Target, a DUF4031 domain-containing protein from Alicyclobacillus: MRIRPSTFVIYKGKTVYILPIGGFRLIYTDGIHLISSESLEELHAFARRIGLPPRWLHNSPRHPHYDLLTADAREAAIRAGAQVRSARQLVEILRTCSYLPRR
Starting binder, a minibinder of 78 residues: MDDLKKLFEDFLKYIENIFKENKGNIKKKKKLEIFFEEFKELYEKYIEKGGKSDDFYDKFKAFKAYASRVLLKILEED

Predicted complex (target, then binder):
């Protein structure tokens, strides 16, 4: 069992929670898919930032993603901060996204 | 550059890992075997042509895009 301190401070006898640093931009890849846990807007912005062609977008209602069709694109995504996960993990992330239709 | 051979080998490992993770699901295993066999046929043609890459970059990319679209559907199934 591990105990980690919460991110909080005591101020005037009250516990005040420190908010997480900024918003998260959570982009994930399994090596051939690129997805966002946050929004389509975040996904598109990330793709533009790393230069993915718009035609590599698969605009699926349940699994919107960009394809990473070359090794250069895969490496660029990872270098820019995409988090590596398994394909099964990508499916789970997409199932829990608030911006996608529920199953 | 020998990037295409490496791309084939990397994608083969990717598919093999998905296959191993889903061996206990008969329906997913059967669907995944179809993609594995299709990819294997493409790789064998590449080898038959002496590993010449120019024709096969586009074919590999097309197959990868096809597989990318279908794999998430297969993996989402219960």
């Amino acid at each position: 069992m591990r105990i980690r301190p919460s991110t909080f401070v005591i101020y005037k006898g009250k516990t005040v929670y420190i908010l997480p640093i900024g918003g998260f931009r959570l982009i994930y890849t399994d090596g051939i898919h690129l997805i966002s846990s946050e929004s389509l807007e975040e996904l598109h912005a990330f793709a533009r930032r790393i230069g993915l062609p718009p035609r590599w977008l698969h605009n699926s209602p349940r699994h919107p993603h960009y394809d990473l069709l070359t090794a250069d694109a895969r490496e660029a995504a990872i270098r820019a901060g995409a988090q590596v996960r398994s394909a099964r993990q990508l499916v789970e992330i997409l199932r829990t996204c608030s911006y996608l239709p529920r199953r | 550059m020998d990037d295409l051979k490496k791309l084939f080998e990397d994608f083969l490992k990717y598919i093999e890992n998905i296959f191993k993770e889903n061996k206990g699901n008969i329906k997913k295993k059967k669907k995944l075997e179809i993609f594995f066999e299709e990819f294997k046929e493409l790789y064998e043609k590449y080898i038959e042509k002496g590993g010449k890459s120019d024709d096969f970059y586009d074919k590999f990319k097309a197959f990868k895009a096809y597989a990318s679209r279908v794999l998430l559907k297969i993996l989402e199934e219960d």

All structures and outcomes below are computed, not measured, and experiments could disagree with them.

The target site combines loops around Asp30–Ile32, His58–His65 and Asp67–Thr70 with the strand residue His33, helix residues from Ala71 to Arg95, and Arg103 near the C-terminus. It offers small greasy patches, several histidines and a cluster of arginines.

The starting binder covers it with helices 1 and 3. On helix 1, Leu7 packs against target Ala71, Phe11 against Ile32 and Ile18 against Ala87, while Tyr14 hydrogen-bonds to Asp30 and packs on Asp30 and Ile32. On helix 3, Lys64 and Ala65 meet target Leu69, Ser68 bonds with His33, His65 and Asp67, and Arg69 bonds to His58. Further along, Leu72 sits among His33, His63 and His65, Leu75 packs on Ala87, and Glu76 reaches His63 and Arg103. This binder is the first reference.

## Candidate 1: Glu76→Lys

With Glu76→Lys, the hold of the binder on the target is predicted to loosen greatly. In the reference, Glu76 on helix 3 forms a salt bridge with target Arg103, hydrogen-bonds to His63 and packs against His63, Val91 and Arg103. Its backbone also bonds to Arg95. The model finds no confident placement for the lysine version, so its contacts cannot be read. A likely reason is charge: lysine puts a positive group among target arginines. The reference stays as it is.

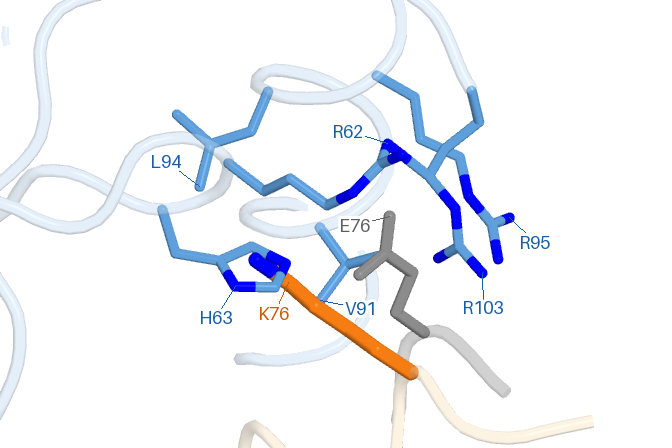
Glu76→Lys, laid onto the earlier design's pose, with the old side chain gray, the new one orange and target residues blue, including Arg62, His63, Arg95 and Arg103. In every panel, a dashed line is a polar contact in that particular model; the text follows the consensus of the predictions, so the two can differ.

## Candidate 2: Lys61→Leu

As long as Lys61→Leu is included, the binder is predicted to outbind the running best, by a plain margin. Lys61, on helix 3, only grazes target Leu69 and Thr70. Leu61 packs properly against Leu69. The gain probably comes from matching a greasy side chain to a greasy neighbor. Leu61 is carried forward in the new reference.

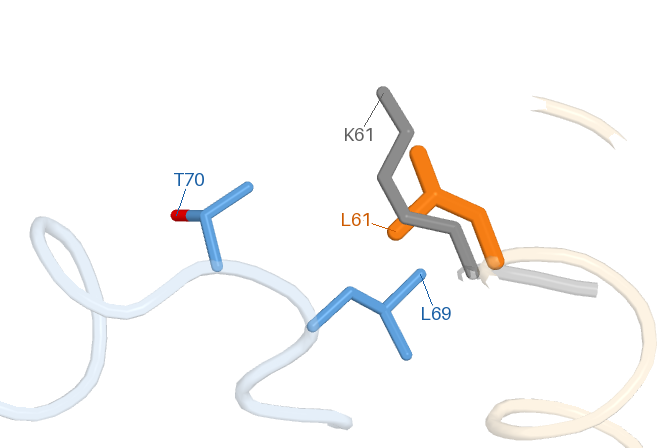
Lys61→Leu beside target Leu69 and Thr70.

## Candidate 3: Leu72→Ile/Glu76→Asp

Here Leu72→Ile/Glu76→Asp is examined. Binding to the target is predicted to be strongly enhanced by the pair. Both positions are on helix 3. Ile72 keeps the packing on target His33 and His63 but gives up His65. Asp76 keeps the salt bridges with Arg62 and Arg103 and adds one with Arg95; it still bonds to His63, and its backbone now bonds to Arg103 as well as Arg95. Elsewhere, Asp2 bonds to the backbone of Ala71, though close to the like-charged Asp72, and Asp78 forms a salt bridge with Arg103. The extra acid–arginine pairing may explain the gain, but the two substitutions are not separated. Both are carried forward.

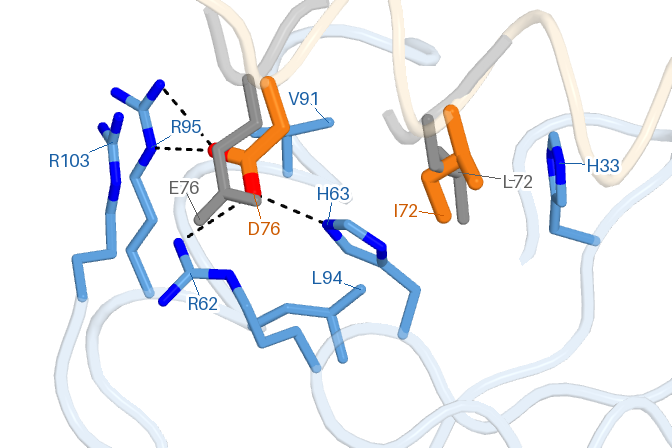
Glu76→Asp and Leu72→Ile, with target His33, His63 and the arginines Arg62, Arg95 and Arg103 among the residues drawn.

## Candidate 4: Tyr14→Lys/Ile72→Leu

With Tyr14→Lys/Ile72→Leu, the hold of the binder on the target is predicted to loosen greatly. Tyr14, on helix 1, bonds to target Asp30 and packs on Asp30 and Ile32; Ile72 packs on His33 and His63. The model does not settle on a trustworthy pose for the double variant. Lysine lacks tyrosine's aromatic ring, which may weaken the packing on Ile32, but the loss cannot be assigned to either position. The reference keeps Tyr14 and Ile72.

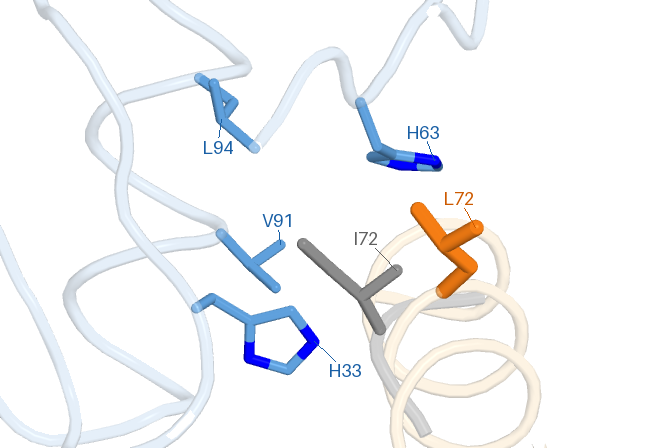
Ile72→Leu, laid onto the earlier design's pose, near target His33, His63, Val91 and Leu94.

## Candidate 5: Asp76→Met

As long as Asp76→Met is included, the binder is predicted to underperform the running best by a wide margin. Asp76 holds target Arg62, Arg95 and Arg103 through salt bridges. Met76 still packs on His63 and Val91, adds Leu94, and keeps a backbone bond to Arg95, but every salt bridge at this position is gone. Arg69 also loses its bond to His58. Extra greasy contact apparently does not make up for the missing negative charge. Asp76 stays in the reference.

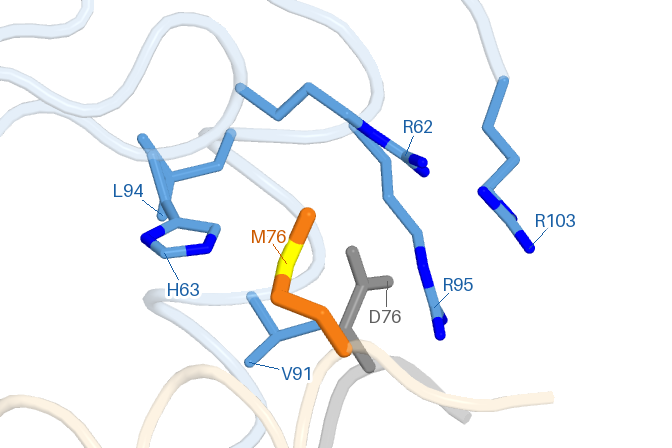
Asp76→Met among target Arg62, His63, Val91, Leu94, Arg95 and Arg103.

## Candidate 6: Asp2→Ser/Tyr14→His

Here Asp2→Ser/Tyr14→His is examined. Binding to the target is predicted to be strongly diminished by the pair. Asp2, in the loop before helix 1, packs on target Thr70 and Ala71 and bonds to the backbone of Ala71 and Asp72; Ser2 has no steady contact. His14 bonds to the backbone of Asp30 and packs on Gly31 and Ile32. Ser68 loses its bonds to His65 and Asp67. Histidine, smaller than tyrosine, may fill the Asp30–Ile32 area less well, though the Asp2 change could contribute. Neither substitution is kept.

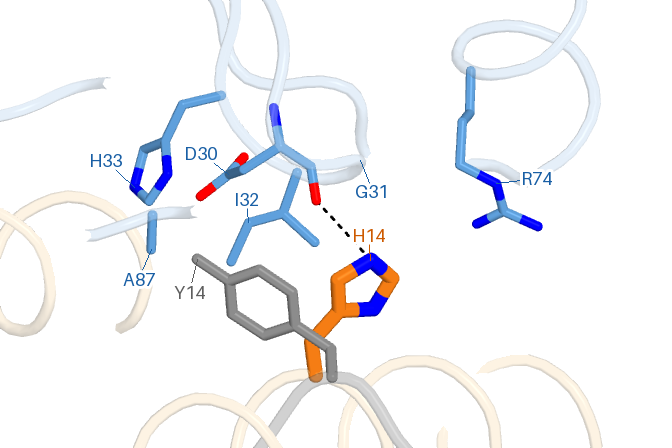
Tyr14→His near target Asp30, Gly31 and Ile32.

## Candidate 7: Tyr14→Arg

With Tyr14→Arg, the hold of the binder on the target is predicted to loosen greatly. This time position 14 changes alone. Arg14 still packs on target Ile32 but loses the bond to Asp30 and ends up near Arg74, a residue of like charge. The whole pose shifts, and Asp2 and Leu7 lose contacts at Ala71 and Thr70. Repulsion between the two arginines is a plausible cause. Tyr14 stays in the reference.

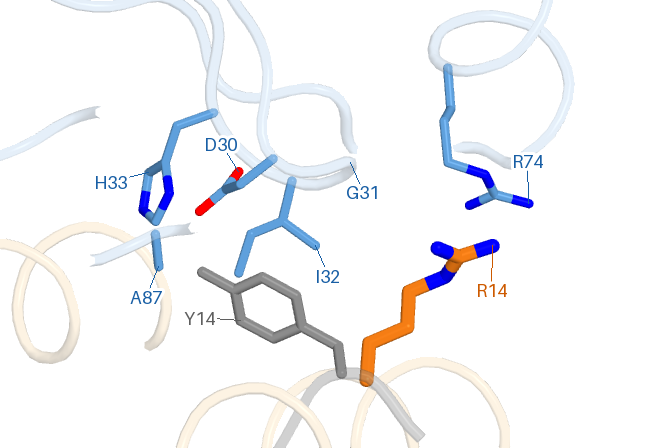
Tyr14→Arg with target Asp30, Ile32 and Arg74 among the residues drawn.

## Candidate 8: Asn22→Phe/Arg69→Lys

As long as Asn22→Phe/Arg69→Lys is included, the binder is predicted to underperform the running best by a wide margin. Position 22, on helix 1, has no steady target contact with either residue. On helix 3, Arg69 bonds to and packs on target His58; Lys69 keeps the packing and the positive charge but not the bond. Leu7 also drops its contact with Thr70. The missing His58 bond may matter, but the contacts do not show how much Phe22 contributes. The reference is unchanged.

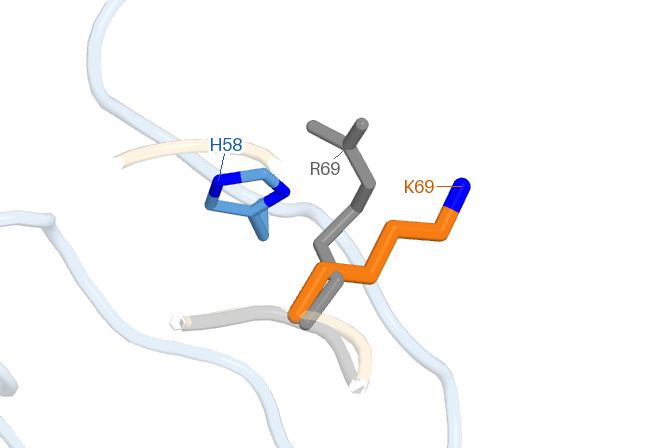
Arg69→Lys beside target His58.

## Candidate 9: Ala65→Ser

Here Ala65→Ser is examined. Binding to the target is predicted to be essentially unaffected by it. Ala65, on helix 3, packs on target Leu69. Ser65 keeps that packing and adds hydrogen bonds to His58 and Asp67. The new bonds bring no visible benefit, perhaps because serine pays for them by giving up contact with water. Ala65 remains in the reference.

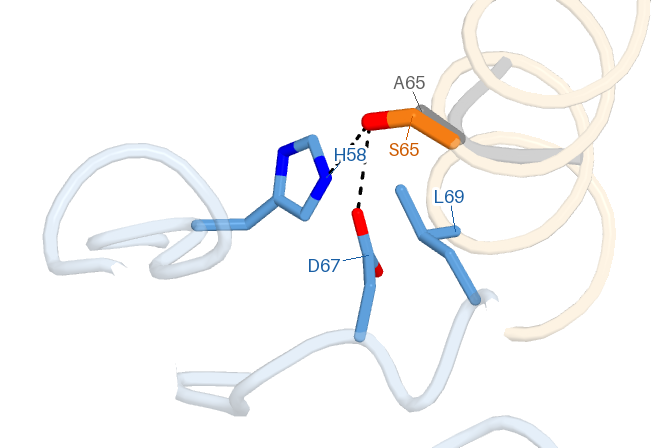
Ala65→Ser with target His58, Asp67 and Leu69.

## Candidate 10: Tyr14→His/Asp58→Glu

With Tyr14→His/Asp58→Glu, the hold of the binder on the target is predicted to loosen greatly. Tyr14 supplies the Asp30 bond and the Ile32 packing, whereas Asp58, on helix 3, touches nothing on the target steadily. No dependable pose emerges for the variant. Since Asp58→Glu preserves charge away from the contacts, losing the tyrosine is the likelier cause, though the pair does not prove it. Both original residues stay.

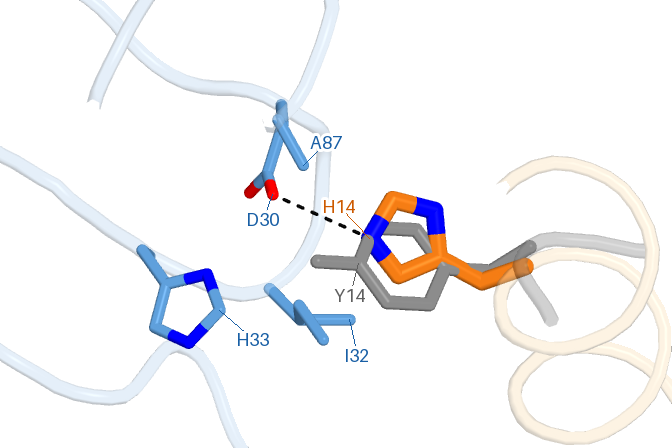
Tyr14→His near target Asp30, Ile32, His33 and Ala87.

## Candidate 11: Leu75→Ser

As long as Leu75→Ser is included, the binder is predicted to underperform the running best by a wide margin. Leu75, on helix 3, packs on target Ala87. With serine there, the model gives no reliable pose. Serine is small and polar, so it probably leaves this greasy contact poorly filled. Leu75 is retained.

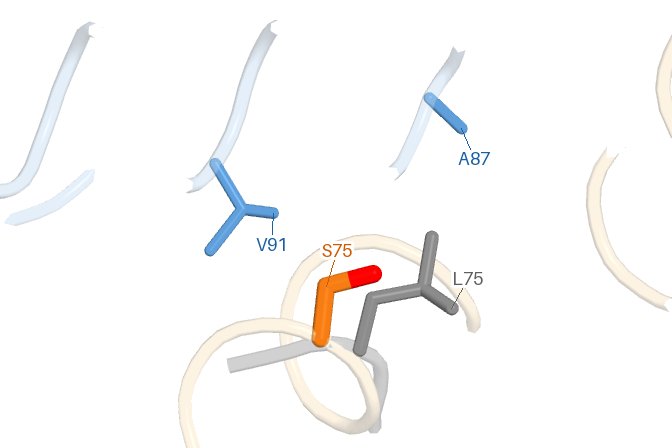
Leu75→Ser, laid onto the earlier design's pose, near target Ala87 and Val91.

## Candidate 12: Leu75→Trp

Here Leu75→Trp is examined. Binding to the target is predicted to be strongly diminished by it. The same Ala87 contact is at stake, now with a much larger side chain. Again the placement is too uncertain to read. Tryptophan is greasy enough, so its bulk is the more likely problem. Leu75 is retained.

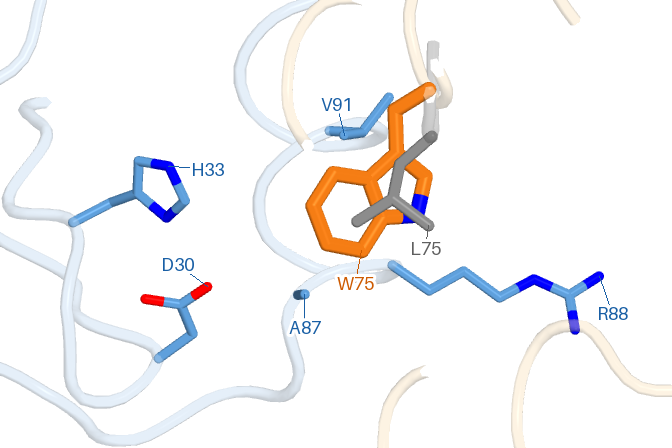
Leu75→Trp, laid onto the earlier design's pose, with target Asp30, His33, Ala87, Arg88 and Val91.

## Candidate 13: Asp2→Glu

With Asp2→Glu, the hold of the binder on the target is predicted to be essentially unchanged. Asp2 packs on target Thr70 and Ala71 and bonds to the backbone of Ala71 and Asp72. Glu2 makes no steady contact, and Leu7 loses its touch on Thr70. These contacts therefore seem to add little, possibly because Asp2 sits near the like-charged Asp72. The reference keeps Asp2.

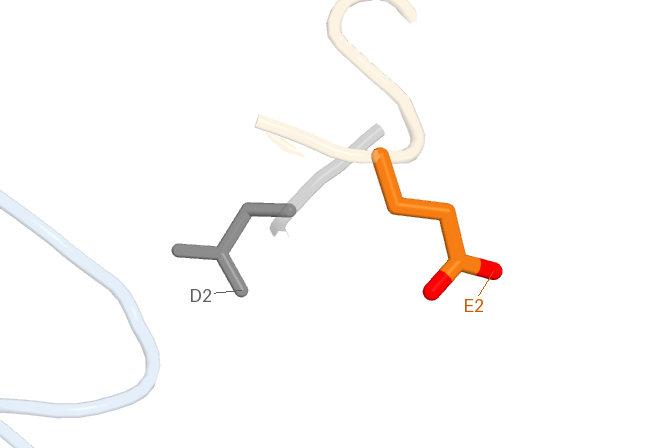
Asp2→Glu, with the old binder laid onto the new pose and no target residue close enough to be drawn.

## Candidate 14: Lys64→Ala/Lys73→Asp

As long as Lys64→Ala/Lys73→Asp is included, the binder is predicted to underperform the running best by a wide margin. Both positions are on helix 3. Lys64 packs on target Ile32 and Leu69 and bonds to the backbone of Leu69; Lys73 merely brushes His63. The variant has no confident pose. Alanine is too short to replace lysine's reach, but the charge reversal at 73 may also do harm. Both lysines stay.

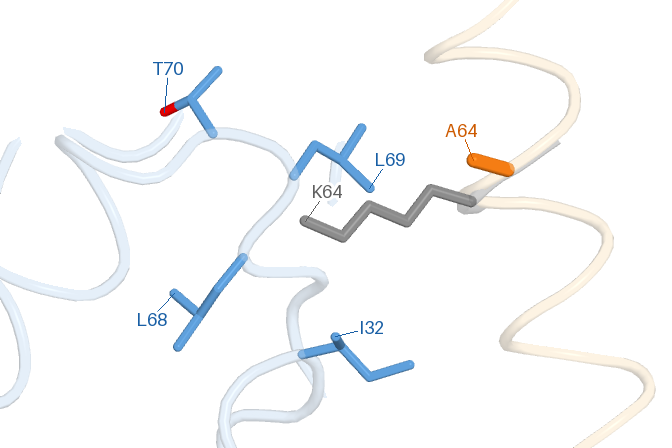
Lys64→Ala, laid onto the earlier design's pose, near target Ile32, Leu68, Leu69 and Thr70.

## Candidate 15: Leu7→His

Here Leu7→His is examined. Binding to the target is predicted to be strongly diminished by it. Leu7, on helix 1, packs on target Thr70 and Ala71. His7 only skims Ala71, and Glu21 loses its bond to Ser86. A polar ring is probably a poorer match for this contact than leucine's greasy side chain. Leu7 stays in the reference.

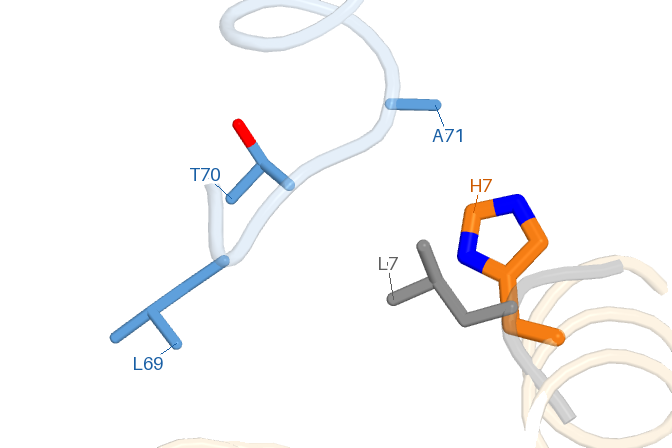
Leu7→His with target Leu69, Thr70 and Ala71.

## Candidate 16: Tyr14→His/Ile72→Leu

With Tyr14→His/Ile72→Leu, the hold of the binder on the target is predicted to loosen greatly. His14 bonds to the backbone of target Asp30 and packs on Gly31 and Ile32. Leu72 keeps His33 and His63 and regains His65. Lys64 loses its packing on Ile32, and Asp2 its bond to the backbone of Ala71. The added His65 contact does not rescue the binder; the smaller ring at 14 may be to blame, but the pair leaves this open. Tyr14 and Ile72 stay.

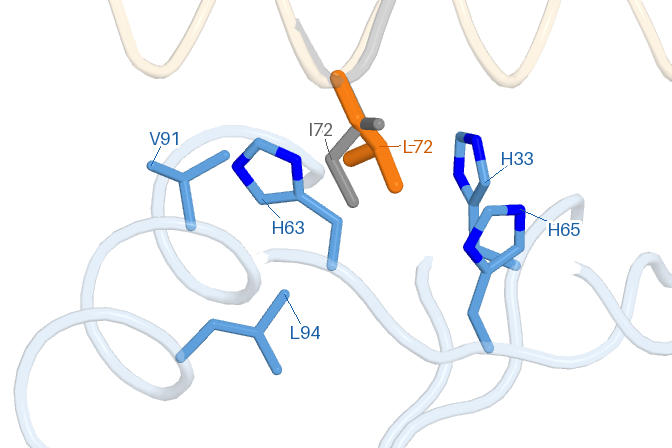
Ile72→Leu with target His33, His63, His65, Val91 and Leu94.

## Candidate 17: Ser68→Arg/Asp78→Gln

As long as Ser68→Arg/Asp78→Gln is included, the binder is predicted to underperform the running best by a wide margin. Ser68, on helix 3, bonds to target His65 and Asp67, and its backbone bonds to His33. Asp78, in the C-terminal loop, forms a salt bridge with Arg103. The model offers no confident pose. Arginine is far bulkier than serine, and glutamine has no charge to pair with Arg103; either change could be responsible. The reference keeps both original residues.

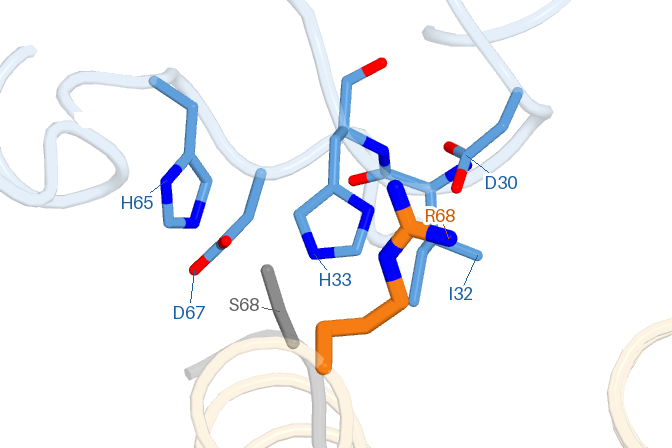
Ser68→Arg, laid onto the earlier design's pose, with target Asp30, Ile32, His33, His65 and Asp67.

## The final design

The overall best is the reference set by candidate 3, carrying Lys61→Leu, Leu72→Ile and Glu76→Asp. It is predicted to bind far better than the starting binder, and its modelled interface is confident.

Final binder: MDDLKKLFEDFLKYIENIFKENKGNIKKKKKLEIFFEEFKELYEKYIEKGGKSDDFYDKFLAFKAYASRVLIKILDED

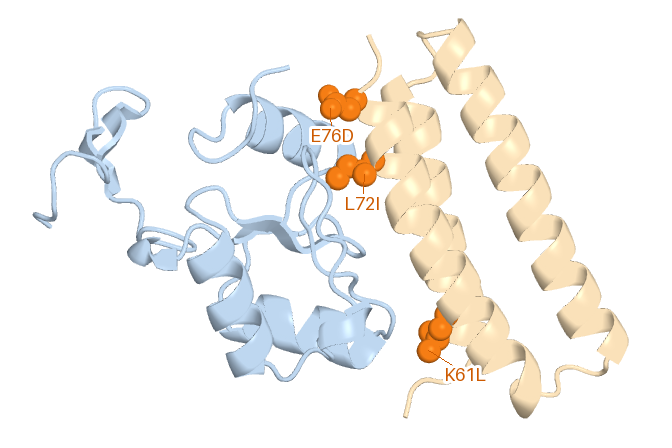
The whole final complex, with the target pale blue, the binder pale orange and the side chains that differ from the start as orange spheres.

## What this target wants from a binder

The predictions favor a short acid at position 76, facing target Arg62, Arg95 and Arg103. Lysine and methionine there both fare far worse. Aspartate arrives together with Ile72, so its edge over glutamate is not isolated, nor is isoleucine's over leucine.

Position 14 favors tyrosine, against target Asp30 and Ile32. Arginine fails there on its own; lysine and histidine fail only in combinations, so the case against them is weaker.

Greasy side chains of the right size suit three more places: leucine at 61 against Leu69, leucine at 7 against Thr70 and Ala71, and leucine at 75 against Ala87, where both serine and tryptophan do badly. Position 65 tolerates alanine or serine, and position 2 aspartate or glutamate.

Lys64, Ser68, Arg69 and Asp78 look worth keeping for their polar contacts, but each was changed only alongside another residue, so their individual weight is uncertain. Above all, the predictions advise against positive charge near the target's arginines, and against trading the acid at 76 for more greasy contact.